# Substitutions in an antibody Fv against a DUF4258 domain-containing protein

The target is a DUF4258 domain-containing protein from a Bacillota bacterium.

Target sequence: MISEAFIRTCAKHDRLVLSKHALHKMSKEGITYEQVREAIVSGGVMETQHFGKDTKVLFQQGGDRGPEFYVVVAACDPPDVVTVCRVWEDVWALSGQTLKRR

Starting Fv, with heavy (HC) and light (LC) chains each numbered sequentially: VH: EVQLVESGGGLMRPGGSLKLSCAASGFTFSDYGMSWVRQTPEKRLEWVAYISSSGSRTYYADTEKGRFTISRDNAKNTLYLQLSSLKIEDTAMYYCVRLGSPYSKDAYWGQGTSVTVSS VL: DIKMTQSPSSMYASLGERVTFTCKASQDIHKQVSWFQQRPGKSPKTLIYRADKLADGVPSRFSGSGSGQDYSLTISSLEYEDMGVYFCLQGIGKHQTFGGGTKLELK

Predicted complex (target, then binder):
């Protein structure tokens, strides 16, 4: 079973795979690899999504003010960055320091 | 000292099968994803297959189309590549590569084992 | 798959010269590139990872740079032992792609 801690450790050691879709989204949104890595290393977990045998963990951008994006990571070995998404306030709201789906 | 020692290469006819092995030592084998990379007679490098540290995930180059199977035995510190339905274009030096991610500083290449496919 | 184009296919240089290798990706790869050296008769060895980070034990005369689609490897002052073939690699997504290599020969 792939844990959140395993995913964060892999990110800390640059052991991530980035999908072509994630790279496209990163280019389109102006999000760098280091921002993605930092979000996985130290960002809060917004959701863990289970679809059949697939598990995805959503990591919000860590930071000093409300997060502007989040990273979707497939819980596998090595972790696969599936996409990055900008935060839309009509979908997500802060509850404390963590984004929650409305 | 990290060591990766490939074996099992040889001369084969088209359509044949061959199992390559890679004995690993000098590091915790089960902590690393592993790859097979081959170098053609024209000296081009081609990635063949990847297997995750636990063995739970495998990926293959499209050109293999199910002809090759990567596997590992973490108790024996050994990586395998089963080659089937061999073609002349599979002729290459096959390298065992320690590679958890292609971008990590942890990459280490073995000595290679030669596979020749000819009629 | 993302294609990696290396140029030139070969080059000649003298000891002490500054030598630069280039690699172009078919799309922005966000510095997800490694550089490898293969000395004659040897297996490849990692020089640079994540575009600009020096691997352990690699001499400081090697450096990497670049962003977006364009990346380079530089040897600040060529030494005799630097002869060989240099490859770039990206492994974005689930598939890995090598450049075609650049052979470095002594003048």
């Amino acid at each position: 079973m792939i844990s959140e801690a395993f995913i964060r450790t892999c990110a800390k050691h640059d052991r991530l795979v980035l999908s072509k879709h994630a790279l496209h989204k990163m280019s389109k949104e102006g999000i760098t690899y280091e921002q993605v890595r930092e979000a996985i290393v130290s960002g809060g977990v917004m959701e863990t999504q289970h679809f059949g045998k697939d598990t995805k963990v959503l990591f919000q951008q860590g930071g000093d003010r409300g997060p502007e994006f989040y990273v979707v990571v497939a819980a596998c070995d090595p972790p696969d960055v599936v996409t990055v998404c900008r935060v839309w306030e009509d979908v997500w709201a802060l509850s404390g320091q963590t984004l929650k789906r409305r | 000292e990290v060591q990766l020692v490939e074996s099992g290469g040889g001369l084969m006819r088209p359509g044949g099968s061959l199992k390559l092995s890679c004995a690993a030592s000098g590091f915790t084998f089960s902590d690393y994803g592993m790859s097979w990379v081959r170098q053609t007679p024209e000296k081009r490098l081609e990635w063949v297959a990847y297997i995750s540290s636990s063995g739970s995930r495998t990926y293959y180059a499209d050109t293999e189309k199910g002809r090759f199977t990567i596997s590992r035995d973490n108790a024996k510190n050994t990586l395998y590549l089963q080659l089937s339905s061999l073609k002349i274009e599979d002729t290459a030096m096959y390298y065992c590569v320690r590679l958890g991610s292609p971008y990590s500083k942890d990459a280490y290449w073995g000595q290679g084992t030669s596979v020749t496919v000819s009629s | 798959d993302i294609k990696m184009t290396q140029s030139p296919s070969s080059m000649y240089a003298s000891l002490g010269e500054r030598v630069t290798f280039t690699c172009k990706a078919s799309q922005d790869i966000h510095k997800q590139v490694s550089w490898f050296q293969q000395r004659p008769g040897k297996s490849p060895k990692t020089l640079i990872y994540r575009a600009d980070k020096l691997a352990d034990g690699v001499p400081s005369r090697f450096s990497g740079s670049g962003s977006g689609q364009d990346y380079s490897l530089t040897i600040s002052s060529l030494e005799y032992e630097d002869m060989g073939v240099y490859f770039c690699l990206q492994g974005i997504g689930k598939h890995q792609t090598f450049g075609g290599g650049t052979k470095l020969e002594l003048k």

All structures and binding outcomes here come from computation, and none has been measured.

## 1. LC I92F

Carrying LC I92F, the modelled complex appears less stable than the starting one. LC I92, in CDR-L3, has no persistent contact with the target at this stage, and the phenylalanine variant cannot be placed reliably. A rigid ring may be too bulky here, though no contacts confirm that. The starting design remains the current lead.

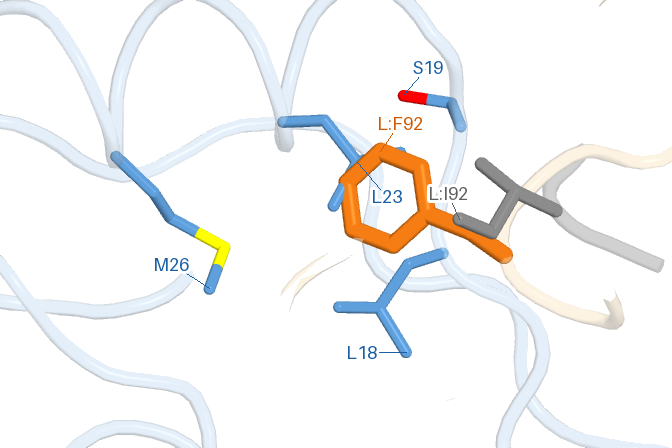
LC I92F overlaid on the earlier pose near target L18, S19, L23 and M26, with the old side chain gray, the new one orange and target residues blue. These views use one predicted model apiece and draw its polar contacts as dashes; the text counts only contacts that most of the models share.

## 2. HC S52I/S101G

Checked in silico, HC S52I/S101G looks like a downgrade. In the current lead, HC S52 in CDR-H2 hydrogen-bonds to the backbone of target D77, while HC S101 in CDR-H3 grazes target R15. The variant has no dependable binding geometry and is dropped. Isoleucine has no hydroxyl to offer that backbone, and glycine may loosen CDR-H3, so either substitution could be responsible.

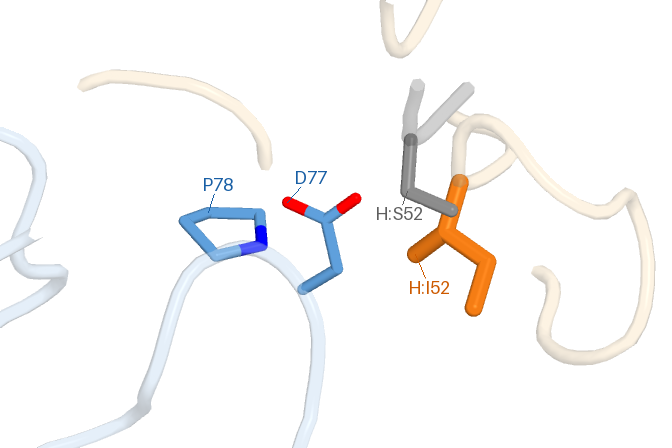
HC S52I beside target D77 and P78.

## 3. HC Y50H

For the HC Y50H variant, predicted binding is weaker than that of the current lead. HC Y50, in CDR-H2, lightly touches target D77 and P78, and with histidine the placement of the Fv becomes uncertain. Tyrosine rings often sit well against proline, and a smaller, more polar ring may cover this loop less effectively. Tyrosine stays.

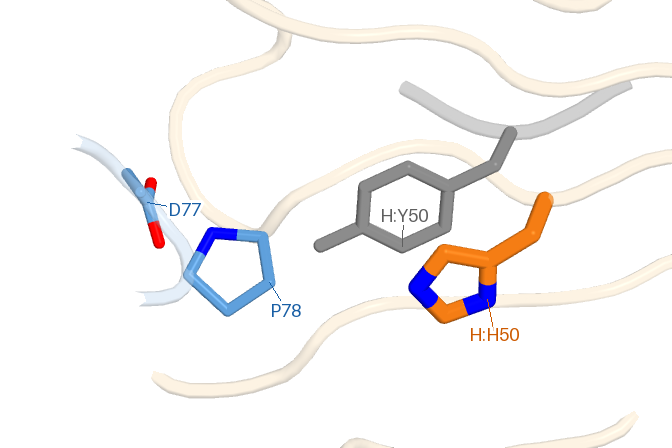
HC Y50H beside target D77 and P78.

## 4. LC G93T

The computed verdict on LC G93T is strongly stabilizing for binding. Glycine at this CDR-L3 position makes no lasting contact, whereas threonine brushes target V17, L18, K20 and L23. Elsewhere, LC I2 now rests against target K20, LC Q27 hydrogen-bonds to that lysine's backbone, and LC H30 packs against target S27. LC R50 loses its packing with target Y33.

Threonine's own contacts are light for so large a gain, so it may also act by restricting a flexible loop and settling its neighbors. This variant becomes the current lead.

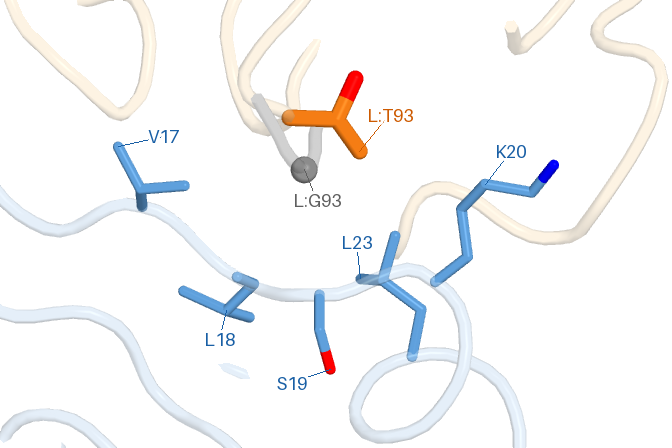
LC G93T with target V17, L18, S19, K20 and L23.

## 5. HC R57N/LC Q32K

If the current lead is given HC R57N/LC Q32K, it is predicted to bind more strongly. In CDR-H2, HC N57 keeps the arginine's packing against target C76 and adds a hydrogen bond to the backbone of target D77. In CDR-L1, LC K32 lies against target Y33 as glutamine did, and its positive charge adds a salt bridge to target D14.

The Fv also shifts, bringing LC H30 against target Y33 and LC I92 against target L23. It gives up the LC I2 packing and LC Q27 hydrogen bond at target K20, along with the bond from LC D28 to target S27. Both substitutions add plausible polar interactions, so neither gets sole credit. Both are carried forward.

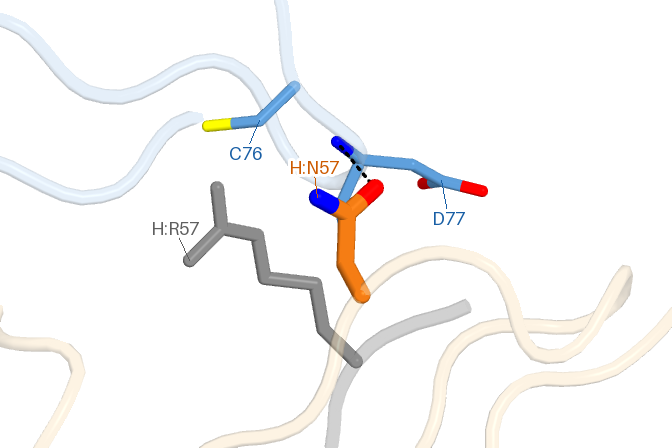
HC R57N beside target C76 and D77.

## 6. HC S53N/LC K32N

With HC S53N/LC K32N, the predicted hold on the target is essentially unchanged. In CDR-H2, HC S53 only skims target D77, while asparagine hydrogen-bonds to target R15. The shorter, neutral LC N32 loses the salt bridge to target D14 and most of the contact with target Y33.

The LC I2 and Q27 interactions with target K20 return, HC N57 moves its packing from target C76 to D77, and LC H30 stops packing against target Y33. Gains and losses may cancel. Neither substitution is kept.

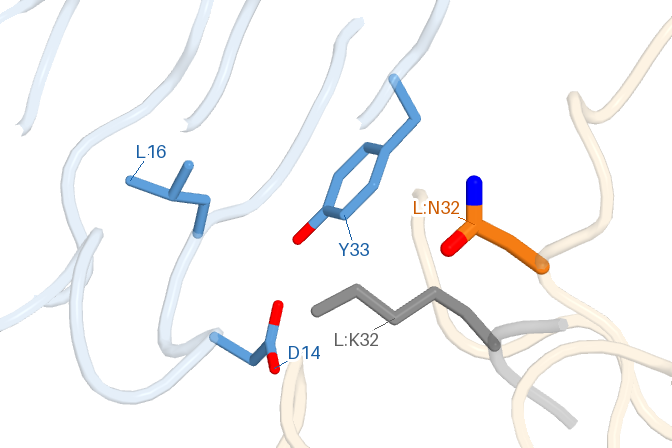
LC K32N with target D14, L16 and Y33.

## 7. LC R50V/T93D

Carrying LC R50V/T93D, the modelled complex appears far less stable than the current lead. LC R50, in CDR-L2, forms a salt bridge with target D14 and a hydrogen bond to the backbone of target H13. LC T93 sits lightly against target V17, L18, K20 and L23.

The variant yields no trustworthy pose and is discarded. Valine cannot replace arginine's polar interactions, and aspartate would put a charge beside a largely hydrophobic patch. Either could be costly.

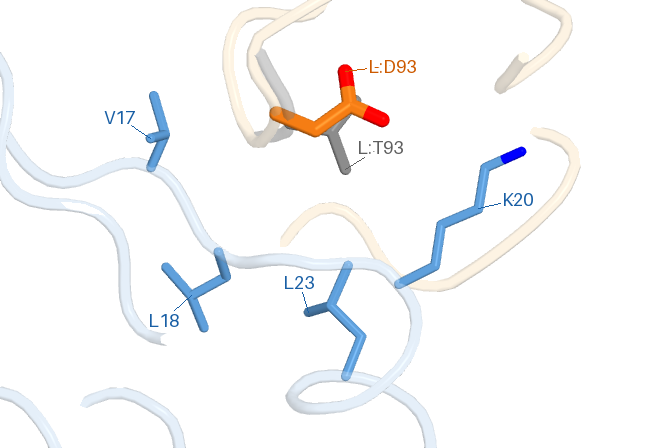
LC T93D with target V17, L18, K20 and L23.

## 8. HC Y59I

In silico, HC Y59I looks like a wash. This CDR-H2 tyrosine grazes target C76, D77 and P78, and isoleucine makes no consistent contact. The packing of HC N57 against target C76 and the salt bridge from LC K94 to target D80 also disappear. The contacts do not explain why these losses cost so little. The current lead stands.

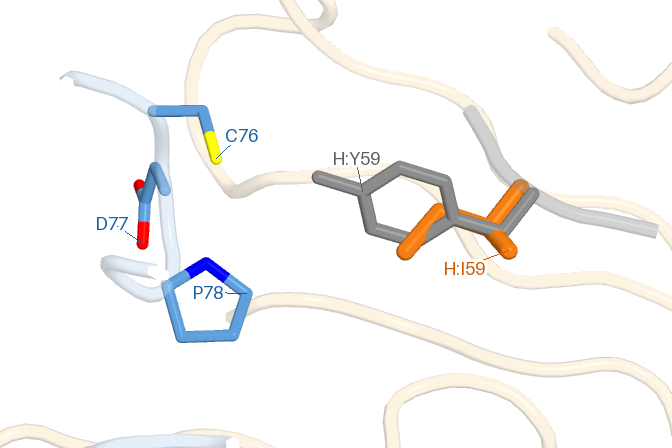
HC Y59I near target C76, D77 and P78.

## 9. HC Y50V/LC D28A

The HC Y50V/LC D28A variant has far weaker predicted binding than the current lead. HC Y50 by now packs against target P78, a contact that valine fails to keep. In CDR-L1, LC position 28 only brushes target L23, whether as aspartate or alanine. Losing the tyrosine is the likelier cause, consistent with trial 3, but this pair does not isolate it. Both substitutions are dropped.

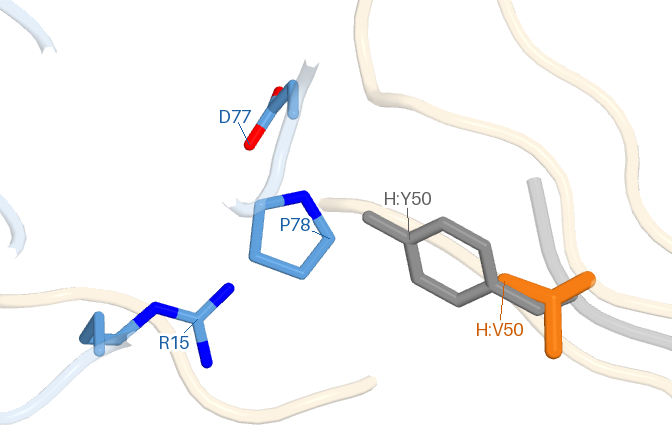
HC Y50V with target R15, D77 and P78.

## 10. LC Q27Y/I92W

For LC Q27Y/I92W, the computed verdict is strongly destabilizing. In the current lead, LC I92 fits against target L18 and L23 and shares a backbone-to-backbone hydrogen bond with that same L18. LC Q27, in CDR-L1, makes glancing contact with target K20, L23 and H24.

The variant cannot be positioned with confidence and is not kept. As with phenylalanine in trial 1, a large ring at LC 92 may crowd the site, although LC Q27Y could contribute too.

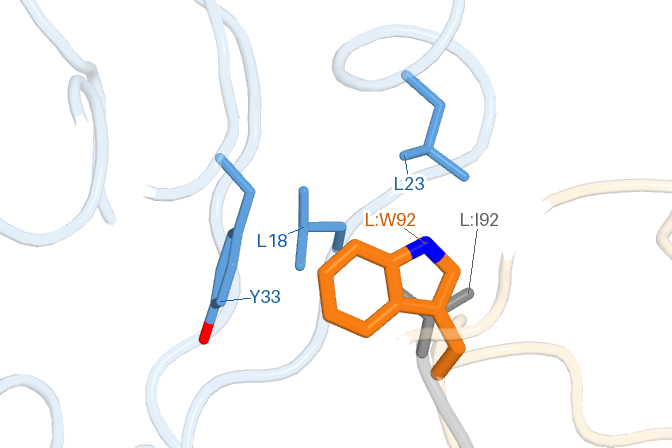
LC I92W with target L18, L23 and Y33.

## 11. LC V33L/T93I

If the Fv takes LC V33L/T93I, it is expected to bind about as strongly as the current lead. Neither valine nor leucine at LC 33, in CDR-L1, engages the target consistently. LC I93 replaces threonine's light touches with firmer packing against target K20, and LC K94 gains contact with target V17. This suggests that a beta-branched shape at LC 93 matters more than the hydroxyl. The current lead is retained.

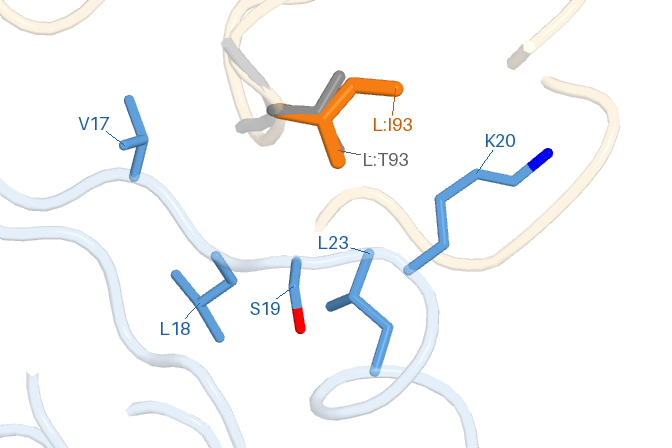
LC T93I with target V17, L18, S19, K20 and L23.

## 12. HC Y50R/LC K94R

With HC Y50R/LC K94R, the predicted hold on the target loosens. In CDR-L3, LC R94 preserves the lysine's packing and salt bridge with target D80. HC R50, however, only skims target V17 and P78, where tyrosine sat firmly against the proline, and HC N57 loses its packing with target C76. The missing ring is again the more plausible cause, though the effects are not separated. Neither substitution is adopted.

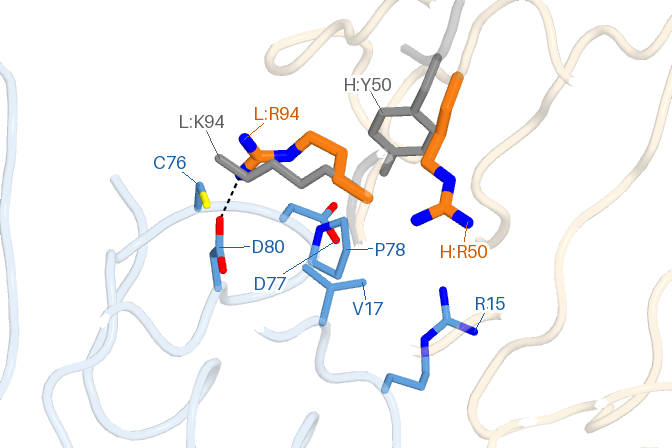
LC K94R and HC Y50R with target R15, V17, C76, D77, P78 and D80.

## 13. LC T93I/K94V

Carrying LC T93I/K94V, the modelled complex appears far less stable than the current lead. LC I93 makes the same light contacts as threonine. LC V94 packs against target V17 but gives up both packing and charge pairing with target D80. LC H30 gains contact with target M26, while HC N57 stops packing against target C76.

Since LC T93I is tolerated in trial 11, suspicion falls on LC K94V. The salt bridge may not be the whole explanation, because trial 8 loses it without a clear penalty, so lysine's reach could matter too. The pair is rejected.

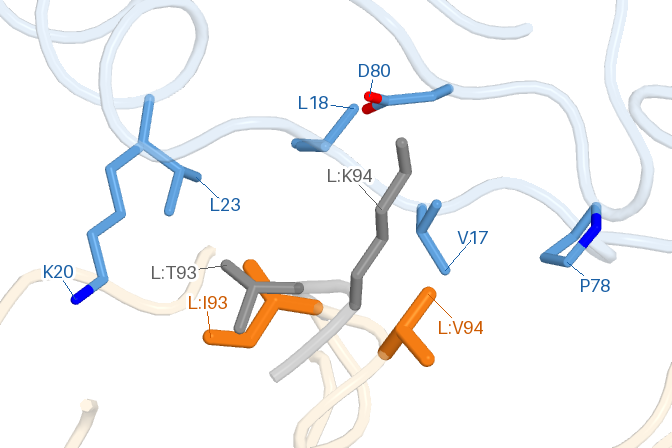
LC T93I/K94V with target V17, L18, K20, L23, P78 and D80.

## 14. LC H30W

Checked in silico, LC H30W looks like an upgrade. Histidine at this CDR-L1 position packs against target Y33, while tryptophan spans target M26, T32 and Y33. The broader indole ring probably buries more nonpolar surface between the methionine and the tyrosine. As the only substitution, it earns the credit and joins the current lead.

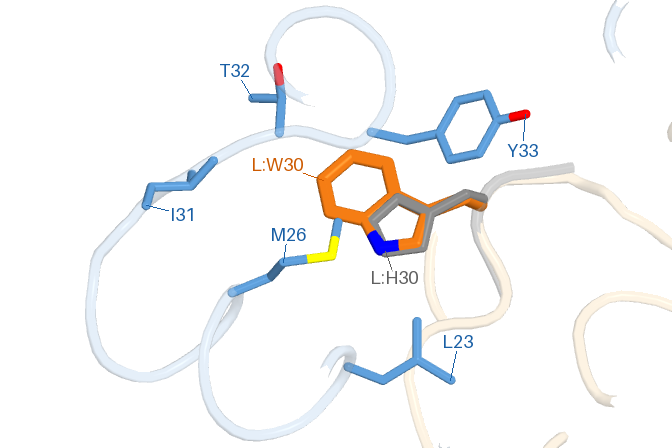
LC H30W with target L23, M26, I31, T32 and Y33.

## 15. HC S53A

For HC S53A, predicted binding is on par with that of the current lead. Serine and alanine both make only marginal contact with target D77, and HC Y50 gains a hydrogen bond to that residue's backbone. The serine hydrogen-bonds to target D77 in the starting design, but its hydroxyl now seems dispensable. The substitution is not carried forward.

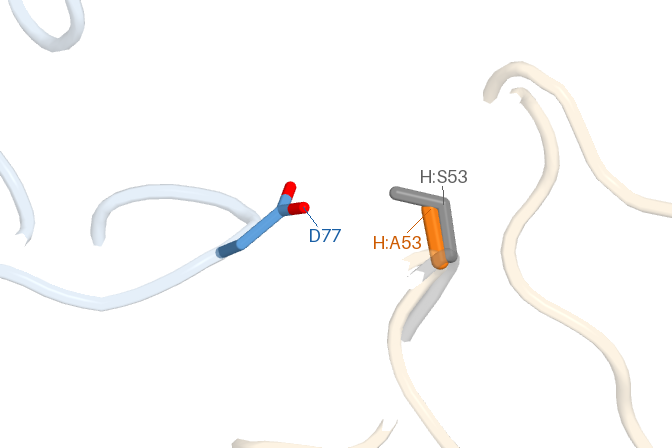
HC S53A beside target D77.

## The final design and what the target favors

The best design comes from trial 14 and carries HC R57N with LC H30W/Q32K/G93T. It is predicted to bind far better than the starting Fv, and its interface is modelled with confidence.

Final sequence: VH: EVQLVESGGGLMRPGGSLKLSCAASGFTFSDYGMSWVRQTPEKRLEWVAYISSSGSNTYYADTEKGRFTISRDNAKNTLYLQLSSLKIEDTAMYYCVRLGSPYSKDAYWGQGTSVTVSS VL: DIKMTQSPSSMYASLGERVTFTCKASQDIWKKVSWFQQRPGKSPKTLIYRADKLADGVPSRFSGSGSGQDYSLTISSLEYEDMGVYFCLQGITKHQTFGGGTKLELK

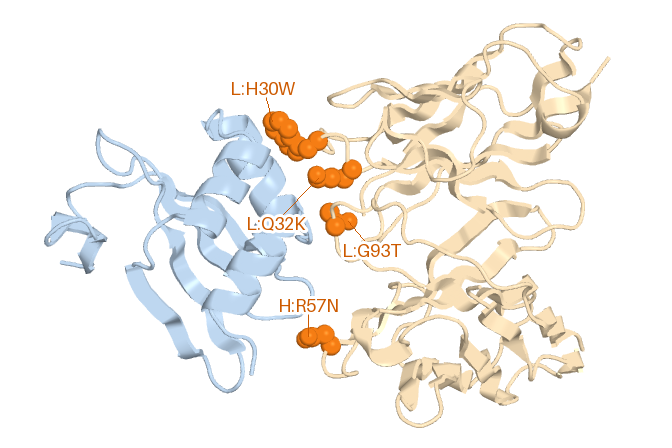
The final complex, with the target pale blue, the binder pale orange and the side chains that differ from the start as orange spheres.

Along the target's nonpolar surface, the predictions favor side chains sized to each site. That means a broad aromatic at LC 30 against target M26, T32 and Y33, and isoleucine at LC 92 against target L18 and L23. At LC 93, threonine is much preferred to glycine, and isoleucine appears tolerated.

Opposite the target's aspartates, they favor positive charges: LC R50 and K32 at target D14, and LC K94 at target D80. The evidence here comes from paired substitutions, and LC K32 can be lost without net cost alongside HC S53N.

At the target's C76–P78 loop, they favor tyrosine at HC 50 and compact polar residues at HC 52 and 57, while HC 53 and 59 are more forgiving. The final model also has hydrogen bonds from HC G100 and Y103 to the target's D14–L16 stretch, and from LC D1 to target K20, though no trial varies these positions.

The predictions argue against aromatics at LC 92 and against replacing HC Y50. Less certainly, because each was tested with another substitution, they also disfavor aspartate at LC 93 and branched hydrophobic residues at HC 52, LC 50 or LC 94.